# An antibody Fv against a ProQ/FINO family protein

The starting design is an antibody Fv whose VH and VL loops lie across a mostly helical, positively charged surface of the ProQ/FINO family protein from Candidatus Odyssella thessalonicensis. All structures and binding effects here are computed, and none has been tested experimentally.

Target sequence: MTRKPLTLNPTQVQQAQTKLNQLKAYYETGQEQIAPKAPPLPKEVSKEAKQKKEQRQQQLQARKERAQSIRKALEWLQETYPHCFSKDTPKPLKKRIEKDIFEHELPFARILIRYTLAFYTRWHKYLKALIDETHRHNLQGEPVEEITETDKAYALEKLKHRKERYHARLKAKKVKPSKETL

Starting design: VH: EVQLLESGGGVVQPGGSLRLSCAASGFTLRFDVMNWVRQAPGRGLEWVSAISEFGGNTYYADSVKGRFTISRDNSKNTLYLQMNSLRAEDTAVYYCAKTNDDIGGILGGDDFDYWGQGTLVTVSS VL: DIVMTQSPLSLPVTPGEPASISCRSSQSVEGDYGLTKLDWYLQKPGQSPQLLIYLASERASGVPDRFSGSGSGTDFTLKISRVEAEDVGVYYCMQNVNPRPTFGQGTRLEIK

Here is the predicted structure of the unmutated complex.
């Protein structure tokens, strides 16, 4: 395999040199020479802002569709493995349980199952089950692995942190905008 | 909206010390994993240090272990990097970056979703 | 540490044509449930890095759909279906399978 030469055409050289000079100035001053971009001119702001807004809206819609797919996959898991998955009383899961699920034909892409397991195991009730129980369970609901003290410590800290974050968000919502925003 | 702003960079002689700051707004810094990432001039990105959201557990790249200390001040919503015994190879732009842990959303990938603008540290005799 | 190896290191592209960047890890970058902890970042000249792709294939907010990520295990690819002038910069892959993130060397995308 032959490496390409590290040469640029004259236009690329000029562009690269301009960008290098900007970077050198940034390094030499220790300041953000390319600070947050200055607001575009009104015409440019309108055009760029419209394009960014449209892209953001498309991505928000895609995220909503992904969330719906995850919920459908979770319903399928509960129906298919009712002794393992529960919205009301989740059981701690066997490590790498996705491999066991993949042993059978799936009505969903494997990646969607991985996302669904990640979503499910972040639930408050799941973390609490991880703290309260002694074993992880297979697809048949049977205990197969001990939960480590490290796992329990992590889950406990995660729940404590989540509670603190929730209270911090409540305080932020109670703090109304200052008078200058009216 | 989330914003990160580094400061405290400058020129220092080998063996000297600097403390970098990263002021956070739009989120409560202590609830997230925070990182320092550096970039030597003309070089690639190198992760330097992280501080966890739980109890302030700290992690360091081998190249800085024992010389750098990551910390935070929750009352100022600010992340710090204390850099001691500085060497020429520590010359870089230093970025702070937030790890994405979207617990209330759909997925968190432990990606760095927000970066500061960077602050330049030059170690030169 | 997990070594991330990018190819090519320099990628000149004619505007409007596709580009492809490879990233290989020295070992698996799969986390819980086999989710791939592999990101792509773009650093435009004089700017901070910005997230393009996370979990190997998910586009970050505001990233155009001409960017796509794929791969699993140890082999990953970032594709740009039609390169635009604003895509110039250095592309980095990164793994973050606890506790020590590592970056690839970077791929400099430039206009011919």
């Amino acid at each position: 395999m032959t490496r390409k030469p590290l040469t640029l055409n004259p236009t690329q050289v000029q562009q690269a040199q301009t960008k290098l000079n900007q970077l050198k100035a940034y390094y030499e001053t220790g300041q953000e020479q390319i600070a947050p971009k200055a607001p575009p001119l009104p015409k440019e702001v309108s055009k760029e802002a419209k394009q960014k807004k449209e892209q953001r809206q498309q991505q928000l819609q895609a995220r909503k569709e992904r969330a719906q797919s995850i919920r459908k996959a979770l319903e399928w898991l509960q129906e298919t493995y009712p002794h393992c998955f529960s919205k009301d009383t989740p059981k701690p899961l066997k490590k790498r349980i996705e491999k066991d699920i993949f042993e059978h034909e799936l009505p969903f892409a494997r990646i969607l199952i991985r996302y669904t397991l990640a979503f499910y195991t972040r639930w408050h009730k799941y973390l609490k089950a991880l703290i309260d129980e002694t074993h992880r369970h297979n697809l048949q609901g049977e205990p197969v692995e001990e939960i480590t003290e490290t796992d329990k410590a992590y889950a406990l800290e995660k729940l404590k942190h989540r509670k603190e974050r929730y209270h911090a968000r409540l305080k932020a919502k109670k703090v109304k905008p200052s008078k200058e925003t009216l | 909206e989330v914003q990160l702003l580094e400061s405290g960079g400058g020129v220092v002689q080998p063996g000297g010390s600097l403390r970098l700051s990263c002021a956070a707004s739009g989120f409560t810094l202590r609830f997230d994993v925070m990182n320092w990432v550096r970039q030597a001039p003309g070089r690639g990105l190198e992760w330097v240090s992280a501080i966890s959201e739980f109890g302030g557990n700290t992690y360091y790249a081998d190249s800085v272990k024992g010389r750098f200390t990551i910390s935070r001040d929750n009352s100022k919503n600010t992340l710090y990097l204390q850099m001691n015994s500085l060497r020429a190879e520590d010359t870089a732009v230093y970025y702070c970056a937030k790890t994405n842990d979207d617990i209330g959303g759909i997925l968190g990938g432990d990606d760095f979703d927000y970066w500061g603008q960077g602050t330049l540290v030059t170690v030169s005799s | 540490d997990i070594v991330m190896t990018q190819s090519p290191l320099s990628l000149p592209v004619t505007p409007g044509e596709p580009a492809s960047i490879s990233c290989r890890s020295s070992q698996s970058v799969e986390g819980d449930y086999g989710l791939t902890k592999l990101d792509w970042y773009l650093q435009k000249p004089g700017q901070s890095p910005q997230l393009l792709i996370y979990l190997a294939s998910e586009r970050a907010s505001g990233v155009p759909d001409r960017f796509s990520g794929s791969g699993s295990g140890t082999d990953f690819t970032l594709k740009i279906s039609r390169v635009e002038a604003e895509d110039v910069g250095v592309y980095y892959c990164m793994q973050n399978v606890n506790p020590r993130p590592t970056f690839g060397q970077g791929t400099r995308l430039e206009i011919k």

Numbering is sequential along each chain and follows no antibody scheme. VH F31 and F54 rest on the target helix around H161, while VH R30 forms a salt bridge with target E164, and acidic VH residues pair with target K158 and R165. VL Y33 and L35 cover the target stretch from R114 to T121, flanked by salt bridges from VL E30 to target R96 and from VL E58 to target R66.

Each round modifies the current lead, the best design so far, and is judged against it.

## Round 1: VH R to H at position 30, VL Y to R at 33 and G to L at 34

Does this variant enhance binding? No, it is predicted to reduce binding and is dropped. No reliable pose emerges, so blame cannot be assigned. Plausible costs are losing the salt bridge to target E164 and replacing the ring that lay on target L117, A118 and T121 with a positive charge near target R114.

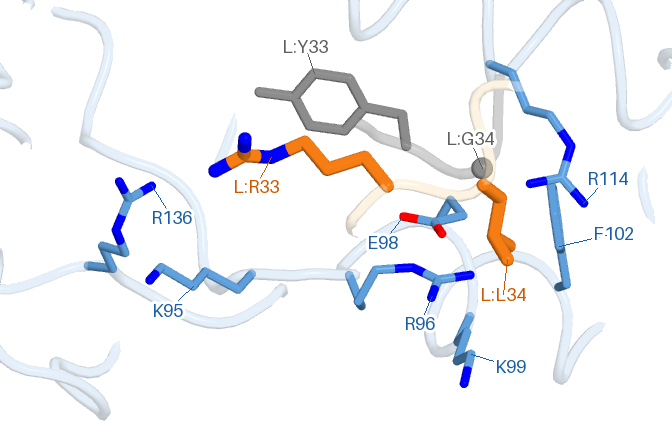
VL Y to R at position 33 and G to L at 34 are laid onto the earlier pose, with old side chains gray, new ones orange and target residues, including R96, E98 and R114, blue. The close-ups each come from a single predicted structure, whose polar contacts are dashed; the text counts only contacts that most of the models share.

## Round 2: VH D to N at position 101, VL S to N at 57 and 61

Keep or toss? Toss; predicted binding worsens, and the variant's placement is uncertain. The serines contributed little contact, whereas VH D101 paired with target K158. Neutralizing that aspartate is the likeliest cause, though it is not tested alone.

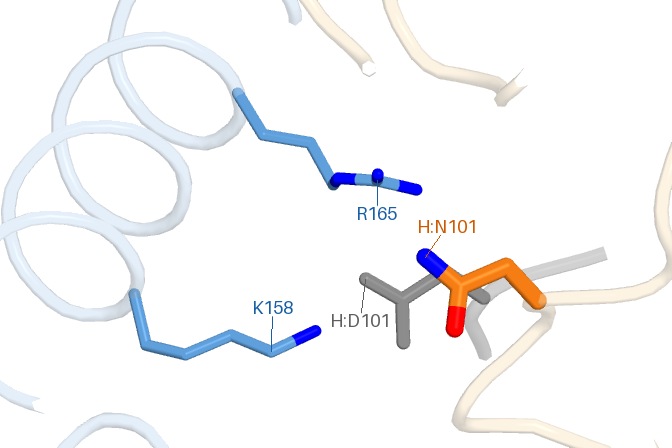
VH D to N at position 101 appears with target K158 and R165.

## Round 3: VH F to W at position 31

Does tryptophan strengthen or weaken the complex? It does neither in the model, so the lead stands. The larger CDR-H1 ring covers the same residues and adds a hydrogen bond to target E164. However, the backbone hydrogen bond to target R165 disappears, and VH E53 and F54 lose some packing as the pose shifts. Gains and losses may cancel.

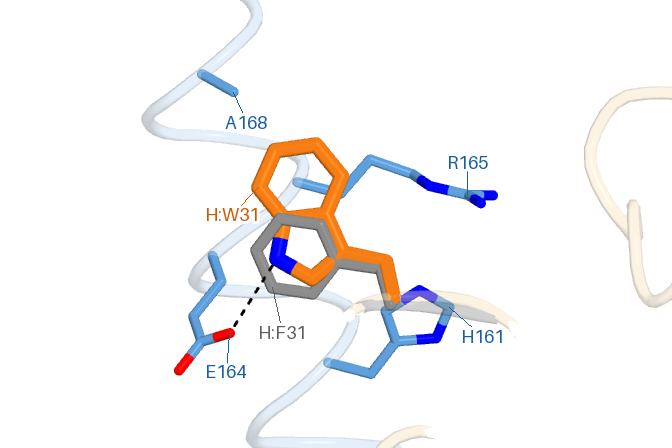
VH F to W at position 31 is overlaid in the new pose with target H161, E164, R165 and A168.

## Round 4: VH D to R at position 102

Does this charge reversal weaken or strengthen binding? It strengthens predicted binding, and the variant becomes the current lead. Neither side chain at this CDR-H3 position touches the target steadily, and the shifted pose even loses the salt bridge between VH D101 and target K158. The contacts do not explain the gain.

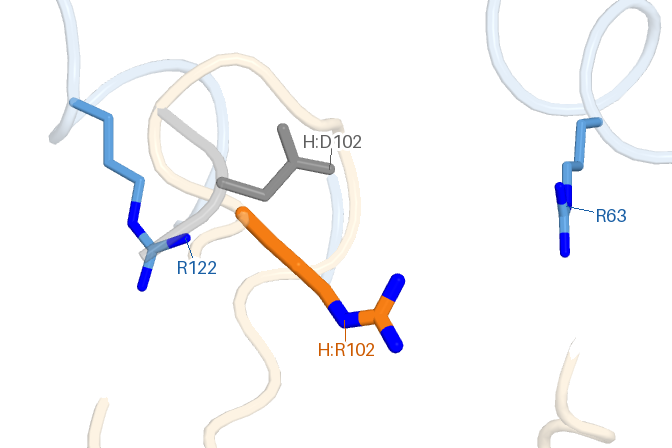
VH D to R at position 102 appears with target R63 and R122.

## Round 5: VL L to G at position 35

How is binding expected to compare with the current lead? It is likely much impaired, so leucine stays. This CDR-L1 side chain nestles against target R114 and Y115, and without it no convincing complex is modeled. Glycine has no side chain to offer, which suggests that the nonpolar packing matters.

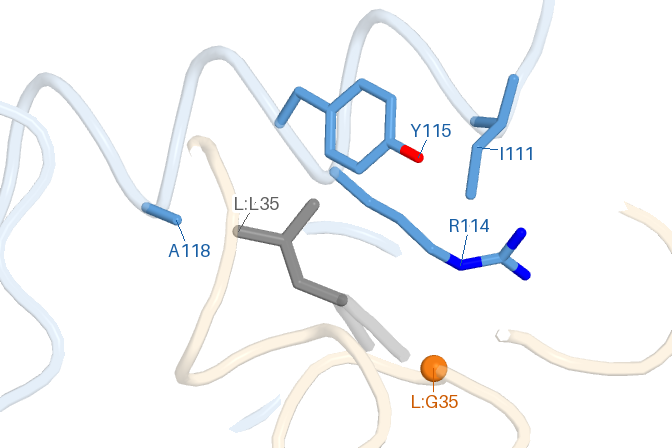
VL L to G at position 35 appears with target I111, R114, Y115 and A118.

## Round 6: VH F to Y at position 54 and I to P at 103, VL E to D at 58

Suppose these were introduced: what would happen to binding? It would probably weaken sharply, and the variant, which has no dependable pose, is discarded. In the lead, VH F54 touches target H161, VH I103 touches target R162, and VL E58 bonds with target R66 and Y115. A shorter acid might not reach, and proline might distort CDR-H3, but the effects cannot be separated.

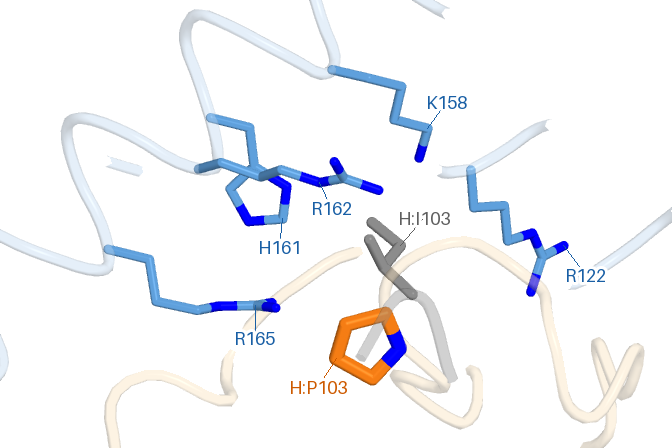
VH I to P at position 103 is laid onto the earlier pose near target R122, R162 and R165.

## Round 7: VL G to I at position 34

Does isoleucine enhance binding? No, predicted binding is essentially unaltered, and glycine stays. The Fv sits differently, exchanging a backbone hydrogen bond to target E98 for packing against target L117, apparently an even trade.

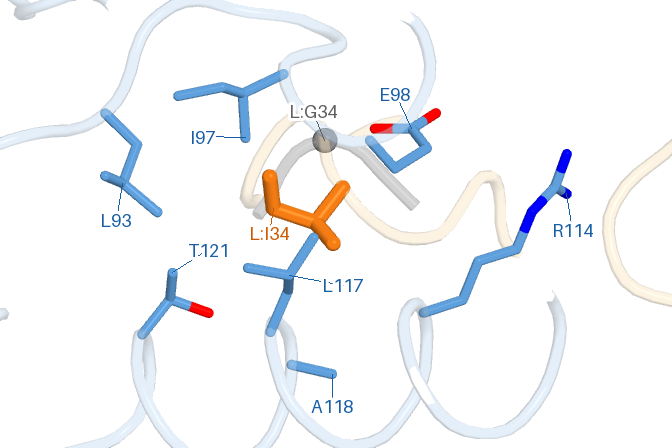
VL G to I at position 34 is overlaid in the new pose with target E98 and L117.

## Round 8: VL S to T at position 61

Keep or toss, as far as binding goes? Either; computed binding is about the same, and the lead retains serine. Both small hydroxyl-bearing residues only graze target Q59. A shift in pose separates VH R30 from target E164, hinting that this salt bridge is dispensable.

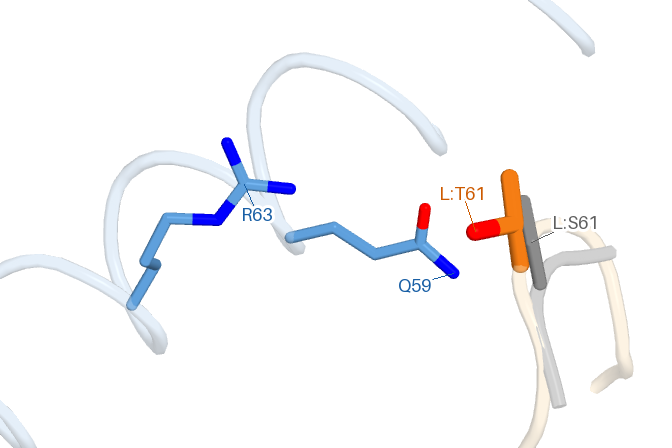
VL S to T at position 61 appears with target Q59 and R63.

## Round 9: VL Y to W at position 33

Does this substitution strengthen or weaken the complex? It strengthens the modeled complex and is carried forward. Tryptophan preserves tyrosine's packing on target L117, A118 and T121, its hydrogen bond to T121 and its backbone hydrogen bond to R114. With a shift in pose, it also reaches target L93 and I97. The broader ring probably fills this hydrophobic patch more completely.

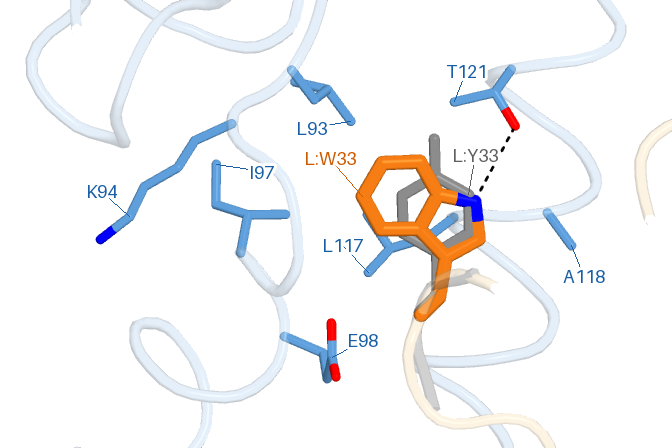
VL Y to W at position 33 appears with target L93, I97, L117 and T121.

## Round 10: VH D to Y at position 101

Does tyrosine weaken or strengthen binding? It greatly weakens predicted binding and is rejected. Aspartate by now only brushes target R165, and tyrosine, in a shifted pose, only brushes target R122 and K158. Such faint contacts do not explain the loss, though a small acid may suit these basic surroundings, consistent with round 2.

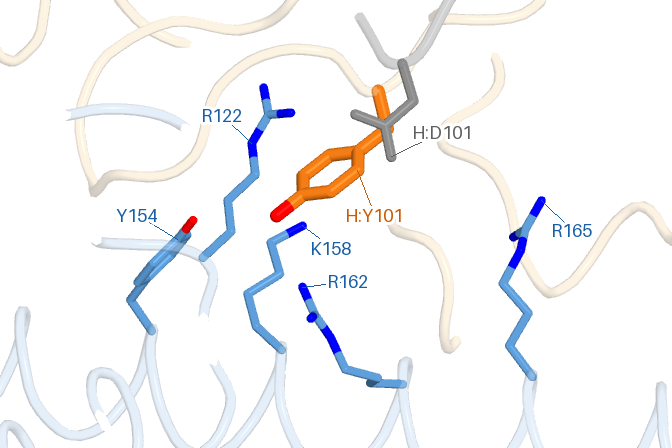
VH D to Y at position 101 appears with target R122, K158 and R165.

## Round 11: VH E to S at position 53, VL W to Q at 33 and G to D at 34

What is expected relative to the current lead? Binding is likely far poorer, so the lead stands. The variant cannot be placed reliably. It gives up the VH acid that paired with target K158 and the VL ring on the hydrophobic patch, and puts an acid where glycine bonded to target E98. Any of these could contribute.

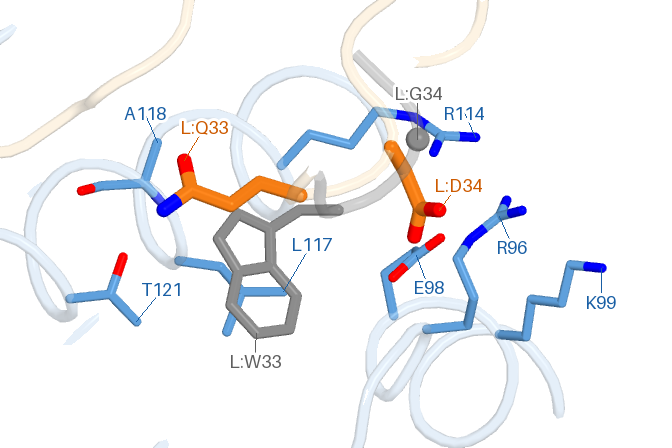
VL W to Q at position 33 and G to D at 34 are laid onto the earlier pose near target E98, R114 and L117.

## Round 12: VH V to A at position 33

Suppose alanine were introduced: how would binding respond? It would probably change little, and valine stays. Neither residue makes lasting contact with the target. The pose shifts and eases a like-charge approach between VH E53 and target E157, without evident benefit.

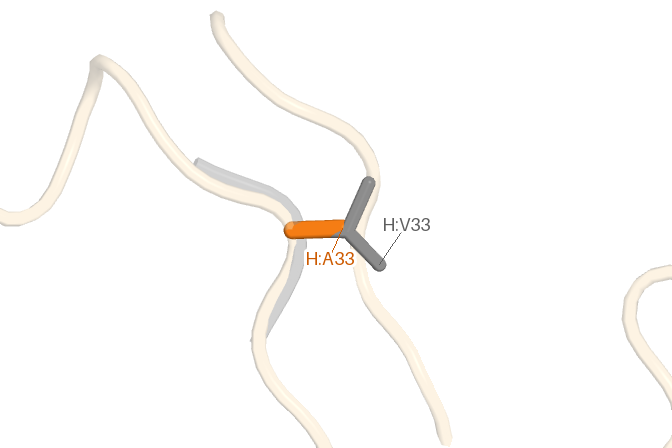
VH V to A at position 33 is overlaid in the new pose, with no target residue close enough to draw.

## Round 13: VL L to D at position 35

Does aspartate enhance binding? No, predicted binding falls steeply, and the substitution is dropped. An acid might seem a natural partner for target R114, yet no trustworthy pose results. As with glycine, the likely problem is losing leucine's nonpolar surface against target R114 and Y115.

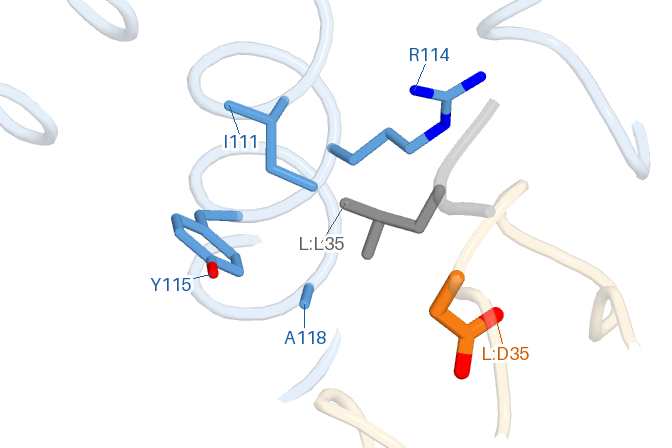
VL L to D at position 35 appears with target R114 and Y115.

## Round 14: VH I to R at position 103

Keep or toss? Either; predicted binding hardly moves, and the lead is unchanged. Isoleucine skims target R122, whereas arginine lies against target R165, bringing like charges together. In the shifted pose, VH I106 gains contacts with target F119 and R122, but VH F31 loses its backbone bond to target H161 and VH D32 its salt bridge to target R165. These changes seem to balance.

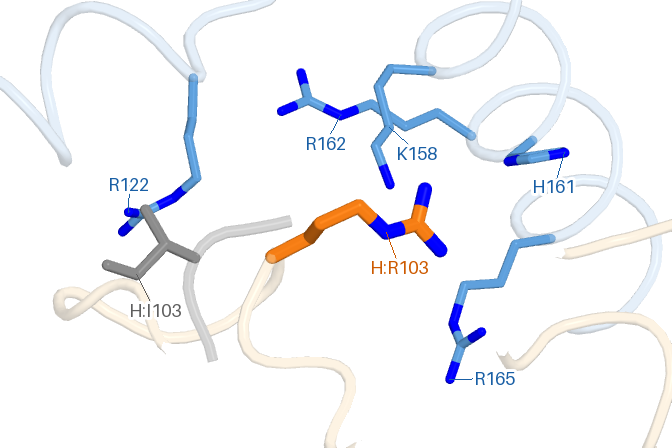
VH I to R at position 103 is overlaid in the new pose with target R122 and R165.

## Round 15: VH I to V at position 103, VL W to E at 33 and S to G at 61

Do these substitutions strengthen or weaken the complex? They are predicted to weaken it severely, leave no settled pose and are discarded. VH I103 and VL S61 had little or no contact, so suspicion falls, without proof, on replacing VL W33 with a charge beside target L93, I97 and L117.

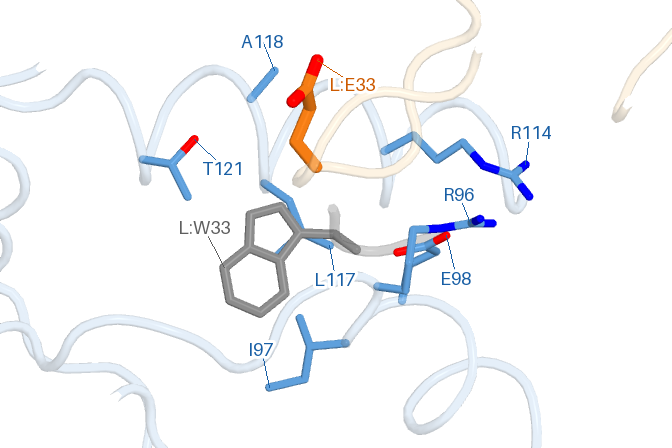
VL W to E at position 33 appears with target I97, E98 and L117.

## Round 16: VH N to H at position 57 and G to E at 109, VL S to F at 57

Do these substitutions weaken or strengthen binding? They strengthen it in the model, and all enter the current lead. None of the old residues had steady target contact. Now VH H57 hydrogen-bonds to target E157 and VH E109 grazes target R63, while VL F57 has no consistent partner.

As the pose shifts, VH I106 settles on target Y115, VH L107 settles on target F119, and VH E53 no longer crowds the like-charged target E157. The added packing and reduced repulsion may help, but no single substitution can take the credit.

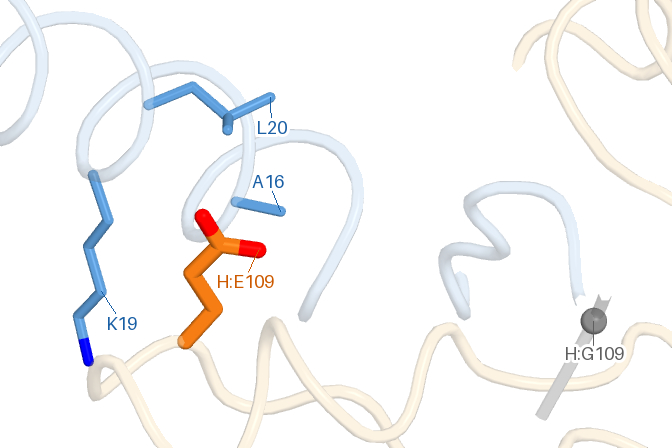
VH G to E at position 109 is overlaid in the new pose with target A16, K19 and L20.

## Round 17: VH L to E at position 107

What binding outcome is expected against the current lead? It is likely much worse, so leucine stays. Leucine rests on target F119, whereas glutamate finds no stable contact and the Fv adopts a different pose. A carboxylate is presumably a poor match for that aromatic surface.

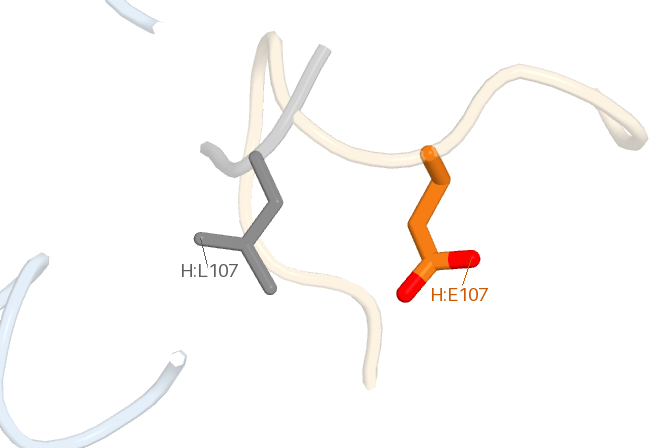
VH L to E at position 107 is overlaid in the new pose, with no target residue close enough to draw.

## What this target wants from a binder

The best design comes from round 16 and is predicted to bind far better than the start, with a confidently modeled interface. Its new residues are VH H57, R102 and E109, and VL W33 and F57.

Final design: VH: EVQLLESGGGVVQPGGSLRLSCAASGFTLRFDVMNWVRQAPGRGLEWVSAISEFGGHTYYADSVKGRFTISRDNSKNTLYLQMNSLRAEDTAVYYCAKTNDRIGGILGEDDFDYWGQGTLVTVSS VL: DIVMTQSPLSLPVTPGEPASISCRSSQSVEGDWGLTKLDWYLQKPGQSPQLLIYLAFERASGVPDRFSGSGSGTDFTLKISRVEAEDVGVYYCMQNVNPRPTFGQGTRLEIK

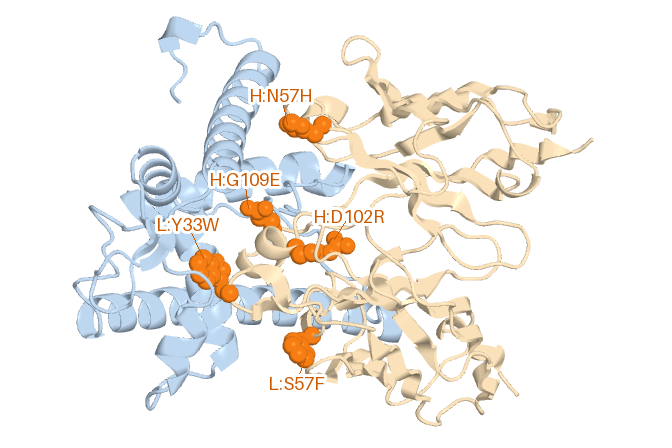
The final complex shows the target in pale blue, the binder in pale orange and side chains that differ from the start as orange spheres.

The predictions favor a large aromatic at VL position 33, with tryptophan ahead of tyrosine on the target patch around L93, I97 and L117. They also favor nonpolar leucines at VL position 35, against target R114 and Y115, and at VH position 107, against target F119. Aromatics at VH positions 31 and 54 cover the target helix around E164, where enlarging VH F31 brings no gain.

Around this packing, the best model pairs acids with target arginines: VL E30 with R96, VL E58 with R66, and VH D101 with R122. VH H57 adds a hydrogen bond whose separate value is unknown. Charge matching is not the whole story, since arginine is preferred to aspartate at VH position 102 without steady contact.

The predictions argue against removing the side chain of VL L35, putting an acid in place of either leucine, or exchanging VH D101 for tyrosine. Charged or polar nonaromatic residues at VL position 33 also look unfavorable, although they appear only alongside other substitutions.